Target, a bacterial plasmid stabilization protein: MKVIFTEEARQDLFAIGDYIAGDNPRRALTFVNELQAHCVSIGDFPESSPLLSRHEETKIRRAVHGSYAIFYVGGLEAVIILRVLNSSMNYERFLFEE

Starting binder, a 73-residue minibinder: NLEEEFRELLGGGNGKAFLQAVKEVVEEENKNEPLSEEEIIELIVEIFKENFGEVYTEEELREAAKIAFEILQ

Predicted starting complex, target first:
């Protein structure tokens, strides 16, 4: 299944790469590659990750990648990556606020 | 819109250290064998494709690479 990134998700990936590059430039490049590959792999098994607890009606699912969480929905033709956030963040603020 | 997104991400926002990492790779290659402007842009395209090739189209990444080159001047 095709995987599509929202503008916010693309910004999230850049921010993660930027954060890591401040300490380890080589690792930033490899980590972002690994993270995008994980996002793309979700297209193979879009229902494999659990729905967000207490927000099941949104159909948003969360996959774990190290200390990061990938938030996505499955559509008819594509998986849409909504956000990629550090697990320490209050994801409700980033998912449900404008 | 996309140009504005890349300028914000690379020059003003959450991409400064990432772009510095790209610069270090370019400088290492340029030290080993001097690169033309066109070759530097293509190297940046390859770096961006490796990291974001599943996120953006190649056309989008070429635009990002030109912006990155401009910023790094």
């Amino acid at each position: 299944m095709k995987v599509i990134f929202t503008e916010e998700a693309r910004q999230d990936l850049f921010a993660i790469g930027d954060y890591i590059a401040g300490d380890n430039p080589r690792r930033a490049l490899t980590f972002v590659n690994e993270l995008q590959a994980h996002c793309v792999s979700i297209g193979d098994f879009p229902e494999s990750s659990p729905l967000l607890s207490r927000h099941e009606e949104t159909k948003i699912r969360r996959a774990v990648h190290g200390s990061y969480a990938i938030f996505y929905v499955g559509g008819l033709e594509a998986v849409i990556i909504l956000r990629v956030l550090n697990s320490s963040m209050n994801y409700e603020r980033f998912l449900f606020e404008e | 819109n996309l140009e504005e997104e890349f300028r914000e991400l690379l020059g003003g926002g959450n991409g400064k250290a990432f772009l510095q990492a790209v610069k270090e790779v370019v400088e290492e290659e340029n030290k080993n064998e001097p690169l033309s402007e066109e070759e530097i842009i293509e190297l940046i395209v390859e770096i961006f494709k490796e990291n974001f090739g599943e996120v953006y189209t190649e056309e989008e990444l070429r635009e990002a690479a030109k912006i990155a080159f401009e910023i790094l001047q």

The site is a mostly helical face of the target, with hydrophobic Phe5, Leu13, Phe14, Leu29 and Val32 among polar Arg10, Asp18, Arg26 and Gln36. Binder helix 2 starts out against the target's Asp18, and helix 3 against its Val32 and Gln36. All structures and binding effects here are computed, not measured. Each candidate mutates the parent, the best binder so far, and is compared with it.

Carrying Val55Glu/Tyr56Phe, the binder is predicted to bind far less readily. In the parent, Val55 in helix 3 rests on target Phe5, Arg10 and Gln36, and the loop residue Tyr56 on target Arg10 and Phe14. The candidate has no reliable pose. Burying a carboxylate in place of valine may be costly, but the mutations are not tested separately.

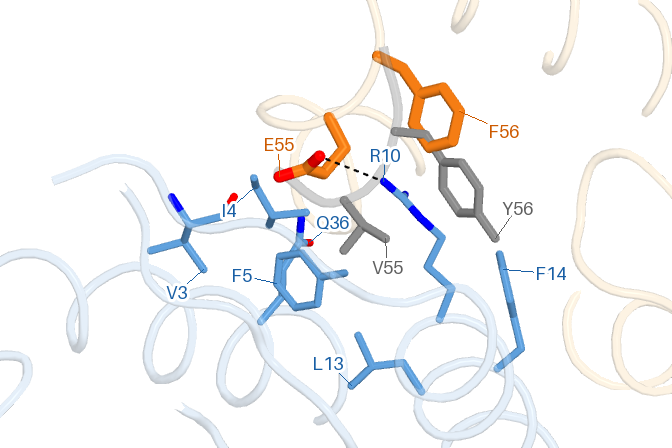
Val55Glu/Tyr56Phe near target Phe5, Arg10, Phe14 and Gln36, with old side chains gray, new ones orange and target residues blue. These views use one predicted model apiece and draw its polar contacts as dashes; the discussion ignores those that don't recur across predictions.

With Leu9Glu/Val55Thr, predicted binding drops sharply, and the model cannot place the binder with confidence. Leu9 in helix 1 had touched target Phe14, and threonine keeps valine's shape but adds a hydroxyl. Both mutations put polar groups at hydrophobic contacts, a plausible cause.

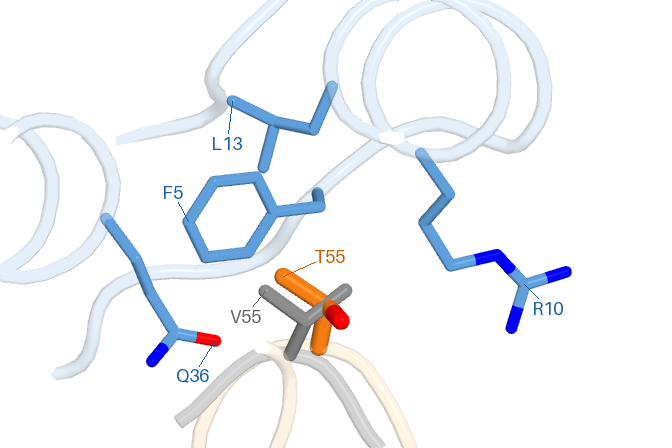
Val55Thr beside target Phe5, Arg10, Leu13 and Gln36.

In the Phe18Trp/Glu24Leu variant, modelled recognition of the target is about the same, and the parent stays. In helix 2, Trp18 keeps phenylalanine's contacts with target Gly17, Asp18 and Leu29, reaches Phe14 and Val32, and hydrogen-bonds to the Phe14 backbone. Leu24 sits against target Pro25, which glutamate only grazed. Binder Lys16 loses its backbone hydrogen bond to target Asp18, perhaps offsetting these additions.

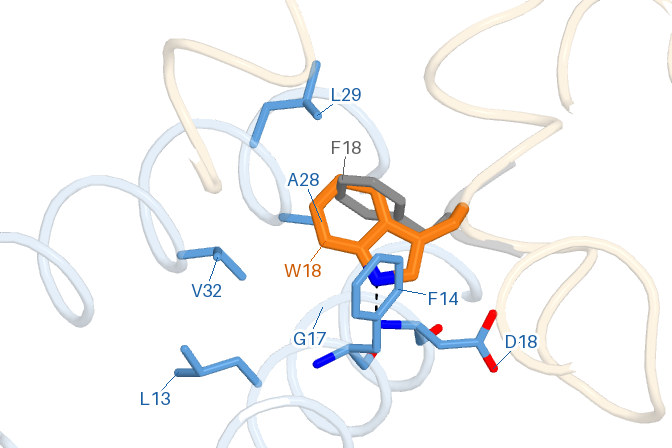
Phe18Trp among target Phe14, Gly17, Asp18, Leu29 and Val32.

With Phe52Asn alone, the binder is expected to bind much less readily, and no dependable pose emerges. The parent's ring projects from helix 3 onto target Leu13, Phe14 and Val32. A small polar amide probably cannot cover this hydrophobic patch.

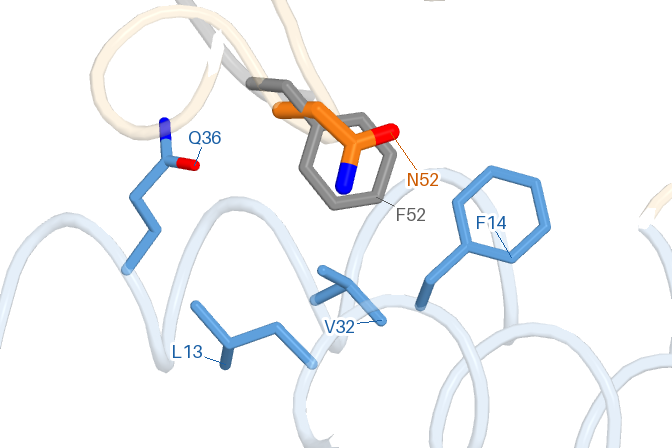
Phe52Asn facing target Leu13, Phe14 and Val32.

Predicted binding rises with Leu10Phe/Asn51Met, which becomes the parent. In the loop after helix 1, Phe10 lies against target Phe14, which leucine scarcely reached. Met51 in helix 3 keeps asparagine's contacts with target Leu29 and Val32 and its backbone hydrogen bond to Gln36. Binder Phe18 trades target Gly17 and Leu29 for Phe14, while binder Tyr56 leaves that ring. Better coverage of target Phe14 may explain the gain, though neither mutation is isolated.

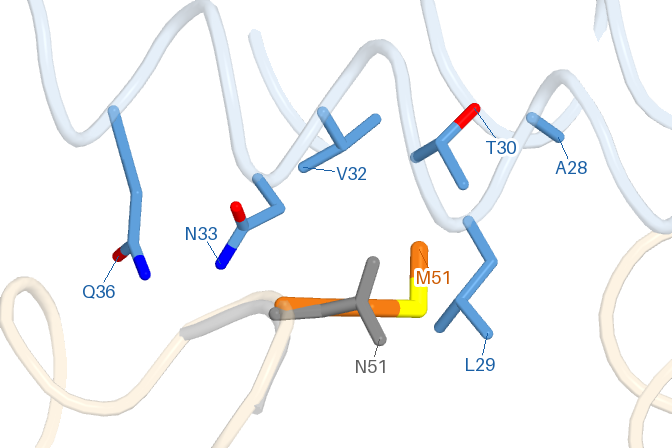
Asn51Met beside target Leu29, Val32 and Gln36.

In the Phe18Ser/Lys49Arg variant, computed recognition is poorer. Ser18 retains the backbone hydrogen bond to target Asp18 but gives up the ring's packing against target Phe14 and Asp18. Position 49 in helix 3 only brushes target Gln36 with either side chain, so the lost bulk at 18 is the likelier cause.

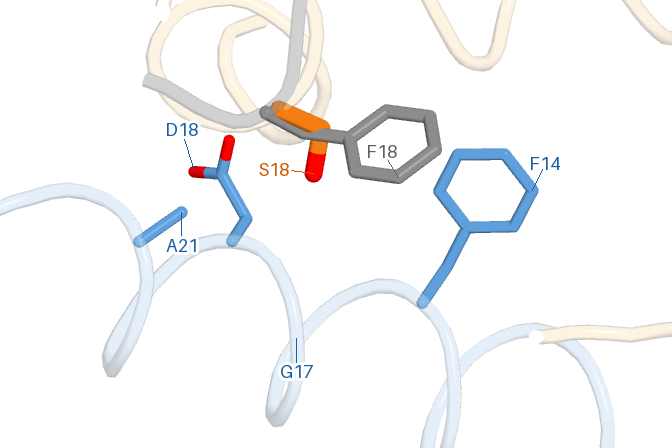
Phe18Ser near target Phe14, Gly17 and Asp18.

Given Gly11Pro, the binder is predicted to bind more readily, and the mutation is kept. The loop glycine had no lasting contact, whereas proline meets target Gln11 and may stiffen the loop. Binder Phe6, Glu24 and Val25 now reach target Phe14, Pro25 and Arg26, respectively. The gain comes despite the loss of binder Glu5's salt bridge to target Arg10, Leu9's contact with target Phe14 and Lys16's bond to target Asp18.

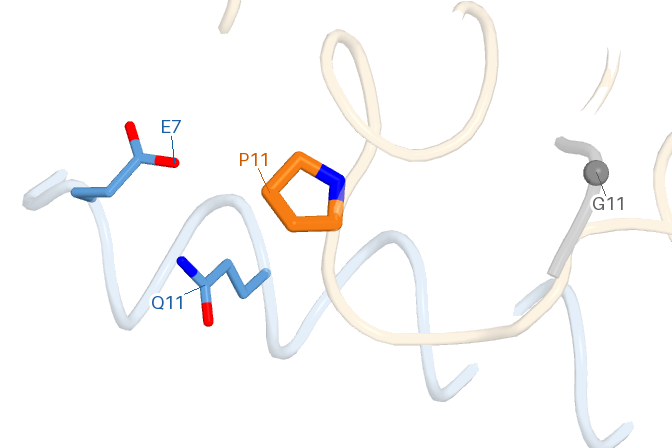
Gly11Pro near target Glu7 and Gln11, with the old binder superposed on the new pose.

With Gly12Thr/Phe18Ser, expected binding falls steeply, and the pose becomes uncertain. Gly12 had skimmed target Gln11, Phe14 and Ala15, and a branched side chain may crowd or strain the loop there. Serine again removes the ring that lay on target Phe14 and Asp18, so both mutations may contribute.

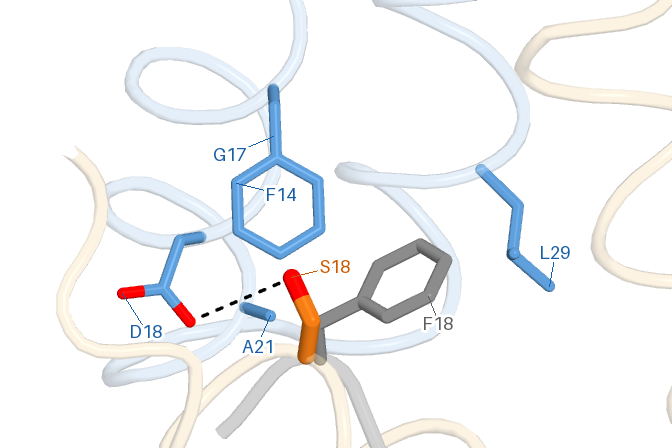
Phe18Ser with target Phe14, Asp18 and Leu29.

The Glu37Asp/Met51Pro variant is predicted to recognize the target about as well, and is not kept. Position 37 in helix 3 has no steady contact with either acid, and Pro51 touches target Leu29 and Val32 as methionine did. Binder Glu50 exchanges a backbone bond to target Asn33 for contact with Leu29, and binder Glu24 leaves target Pro25. A long side chain at 51 seems unnecessary.

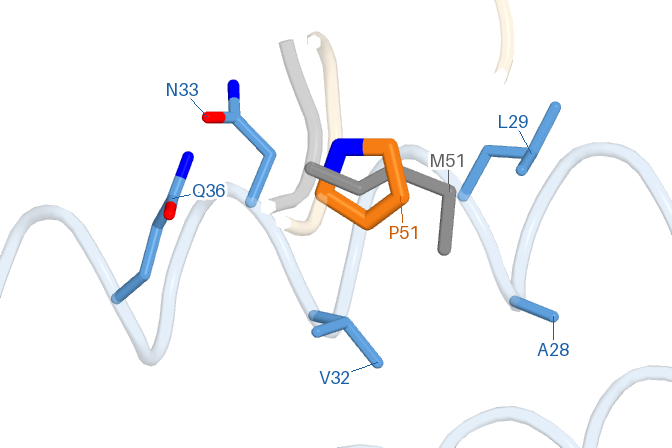
Met51Pro beside target Leu29, Val32 and Gln36.

Bearing Ala17Gly/Phe18Met, the binder has higher predicted affinity and becomes the parent. Position 17 gives up contact with target Ala21 and gains a backbone hydrogen bond to target Asp18, as does binder Lys16. Met18 keeps its own such bond and lies on target Phe14 and Gly17. Together, the smaller and more flexible residues may let the start of helix 2, with its exposed backbone amides, settle onto the aspartate.

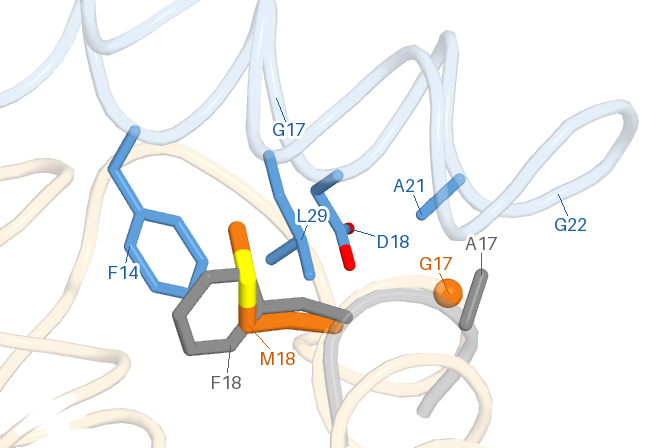
Ala17Gly/Phe18Met near target Phe14, Gly17, Asp18 and Ala21.

Computed binding goes far down with Asn14Leu/Glu28Met. The loop residue Asn14 had a backbone hydrogen bond to target Asp18, whereas leucine merely grazes target Phe14. In helix 2, uncharged Met28 cannot keep glutamate's salt bridge to target Arg26. Binder Phe6 also leaves target Phe14, and a new backbone bond from Val55 to target Arg10 evidently does not compensate.

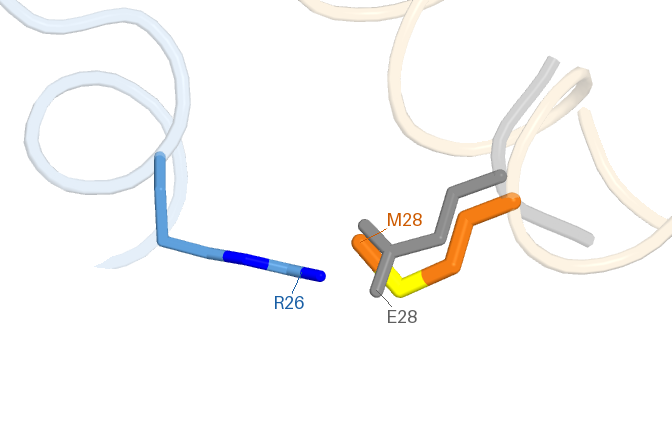
Glu28Met opposite target Arg26.

In the Met51Ala/Tyr56Phe variant, predicted recognition is intact but no better, so the parent stays. Ala51 loses target Leu29 and Val32 but keeps the backbone bond to Gln36, and Phe56 rests on target Arg10 as tyrosine did. Binder Ala21 picks up target Leu29, while Glu28 loses its salt bridge and Phe52 its contact with target Leu13. This tolerance of Phe56 points to Val55Glu as the first candidate's likelier problem.

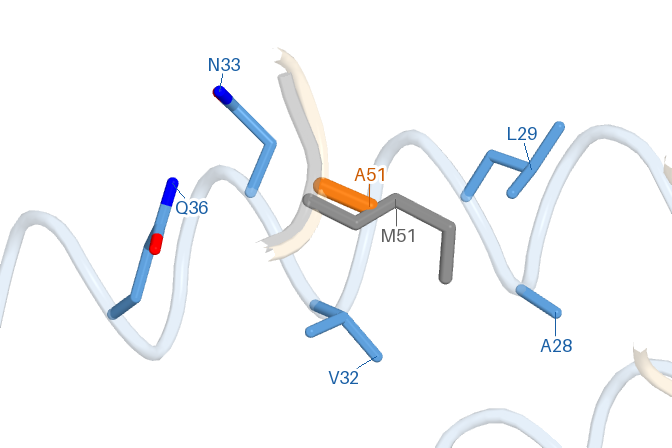
Met51Ala near target Leu29, Val32 and Gln36.

Carrying Gly15Asn/Glu54Arg, the binder is modelled to bind far less readily. Backbone hydrogen bonds to target Asp18 vanish at both loop positions 14 and 15. Arg54 in helix 3 keeps glutamate's contacts with target Gln36 and Val40. The loop is therefore the likelier cause, although the charge reversal cannot be excluded.

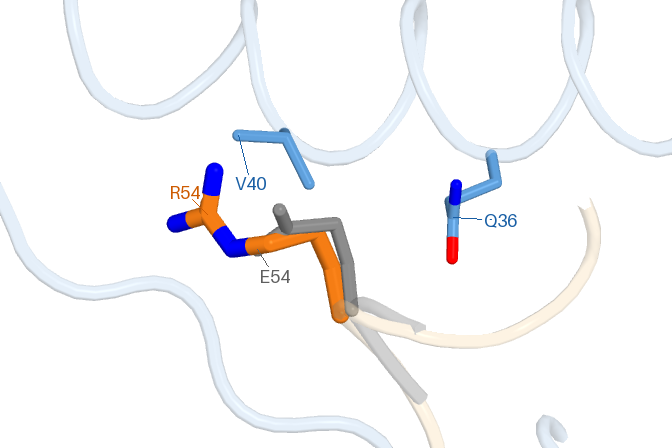
Glu54Arg beside target Gln36 and Val40.

With Asn14Leu/Met18Phe, predicted binding drops greatly. Leu14 makes no steady contact, and both it and binder Lys16 lose their bonds to target Asp18. Phe18 stays on target Phe14 but leaves Gly17, while binder Glu28 and Val55 part from target Arg26 and Leu13, respectively. Both candidates with Leu14 fare much worse, suggesting that asparagine helps shape the loop.

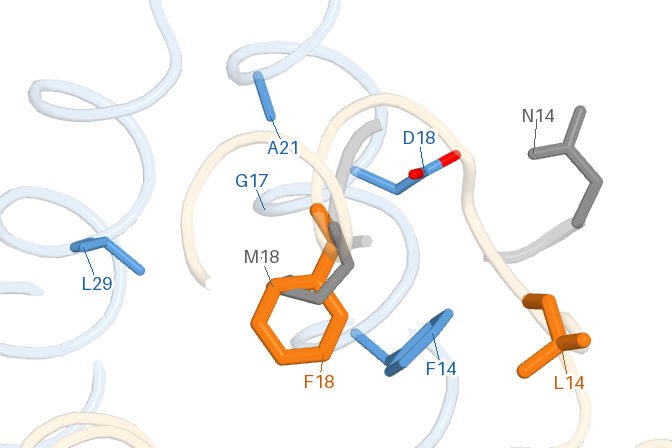
Asn14Leu/Met18Phe near target Phe14, Gly17 and Asp18.

In the Val25Leu/Phe52Leu variant, computed recognition is better, and both mutations are kept. Leu25 in helix 2 lies against target Arg26 as valine did. Leu52 holds target Leu13 and Val32 but releases Phe14, so this position appears to need hydrophobicity rather than a ring. Binder Tyr56 gains a hydrogen bond to the target's Arg10 backbone, while Lys16 and Glu24 lose their contacts. These changes do not clearly explain the gain.

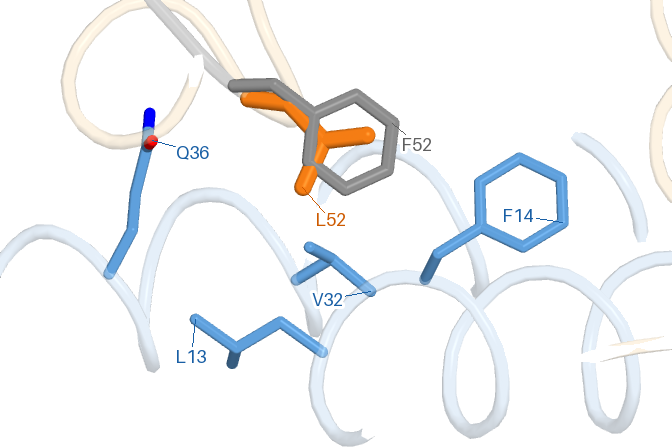
Phe52Leu facing target Leu13, Phe14 and Val32.

With Glu28Gln/Val55Leu, the binder is expected to bind less readily. Gln28 reduces the salt bridge with target Arg26 to a hydrogen bond. Leu55 touches target Phe5, Arg10 and Leu13 as valine did, but binder Leu52 shifts from target Leu13 and Val32 to Phe14, and binder Gly53 loses its backbone bond to target Gln36. The larger side chain may displace helix 3, though the lost charge could also matter.

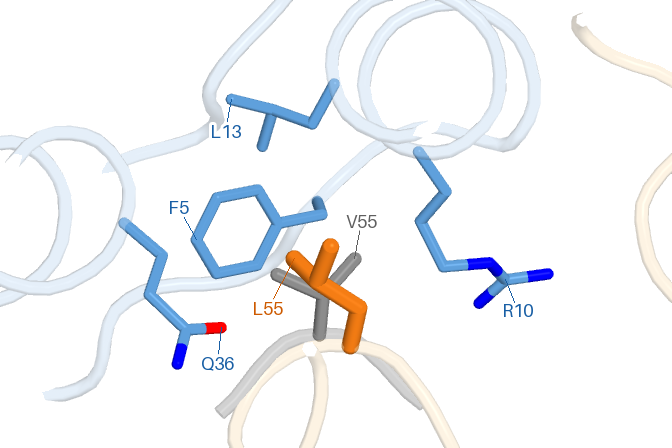
Val55Leu beside target Phe5, Arg10, Leu13 and Gln36.

The best design carries Leu10Phe/Gly11Pro/Ala17Gly/Phe18Met/Val25Leu/Asn51Met/Phe52Leu. It has a confidently modelled interface and is predicted to bind far better than the starting binder.

Final binder: NLEEEFRELFPGGNGKGMLQAVKELVEEENKNEPLSEEEIIELIVEIFKEMLGEVYTEEELREAAKIAFEILQ

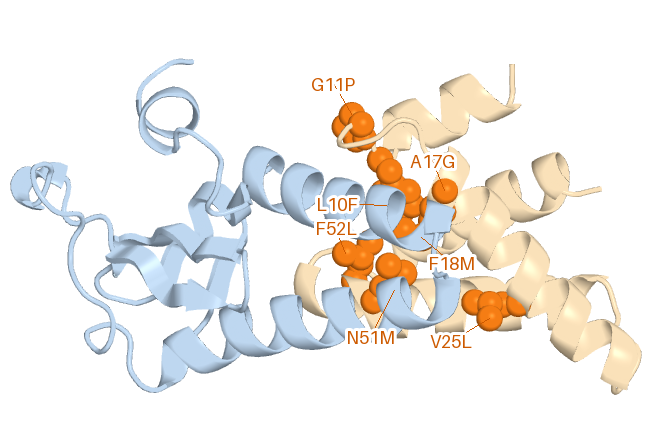
The final complex, with the target pale blue, the binder pale orange and side chains that differ from the start as orange spheres.

The predictions favor hydrophobic coverage of the target's helical face, flanked by backbone hydrogen bonds. Binder Phe6, Phe10 and Met18 cover target Phe14, Leu52 covers target Leu13 and Val32, and the compact Val55 fits against target Phe5, Arg10 and Leu13. Proline is favored at binder position 11, beside target Gln11. Target Asp18 takes backbone bonds from binder Asn14, Gly15, Gly17 and Met18, and target Gln36 from binder residues 50, 51, 53 and 54. Binder Glu28 pairs with target Arg26, although one candidate loses that bridge without apparent cost. Position 51 tolerates varied side chains, and 56 accepted either tyrosine or phenylalanine before Tyr56 gained its hydrogen bond.

The predictions disfavor a small polar residue at binder position 52 and, less certainly because the mutations came in pairs, serine at 18, polar or larger residues at 55, and replacement of Gly12, Asn14 or Gly15.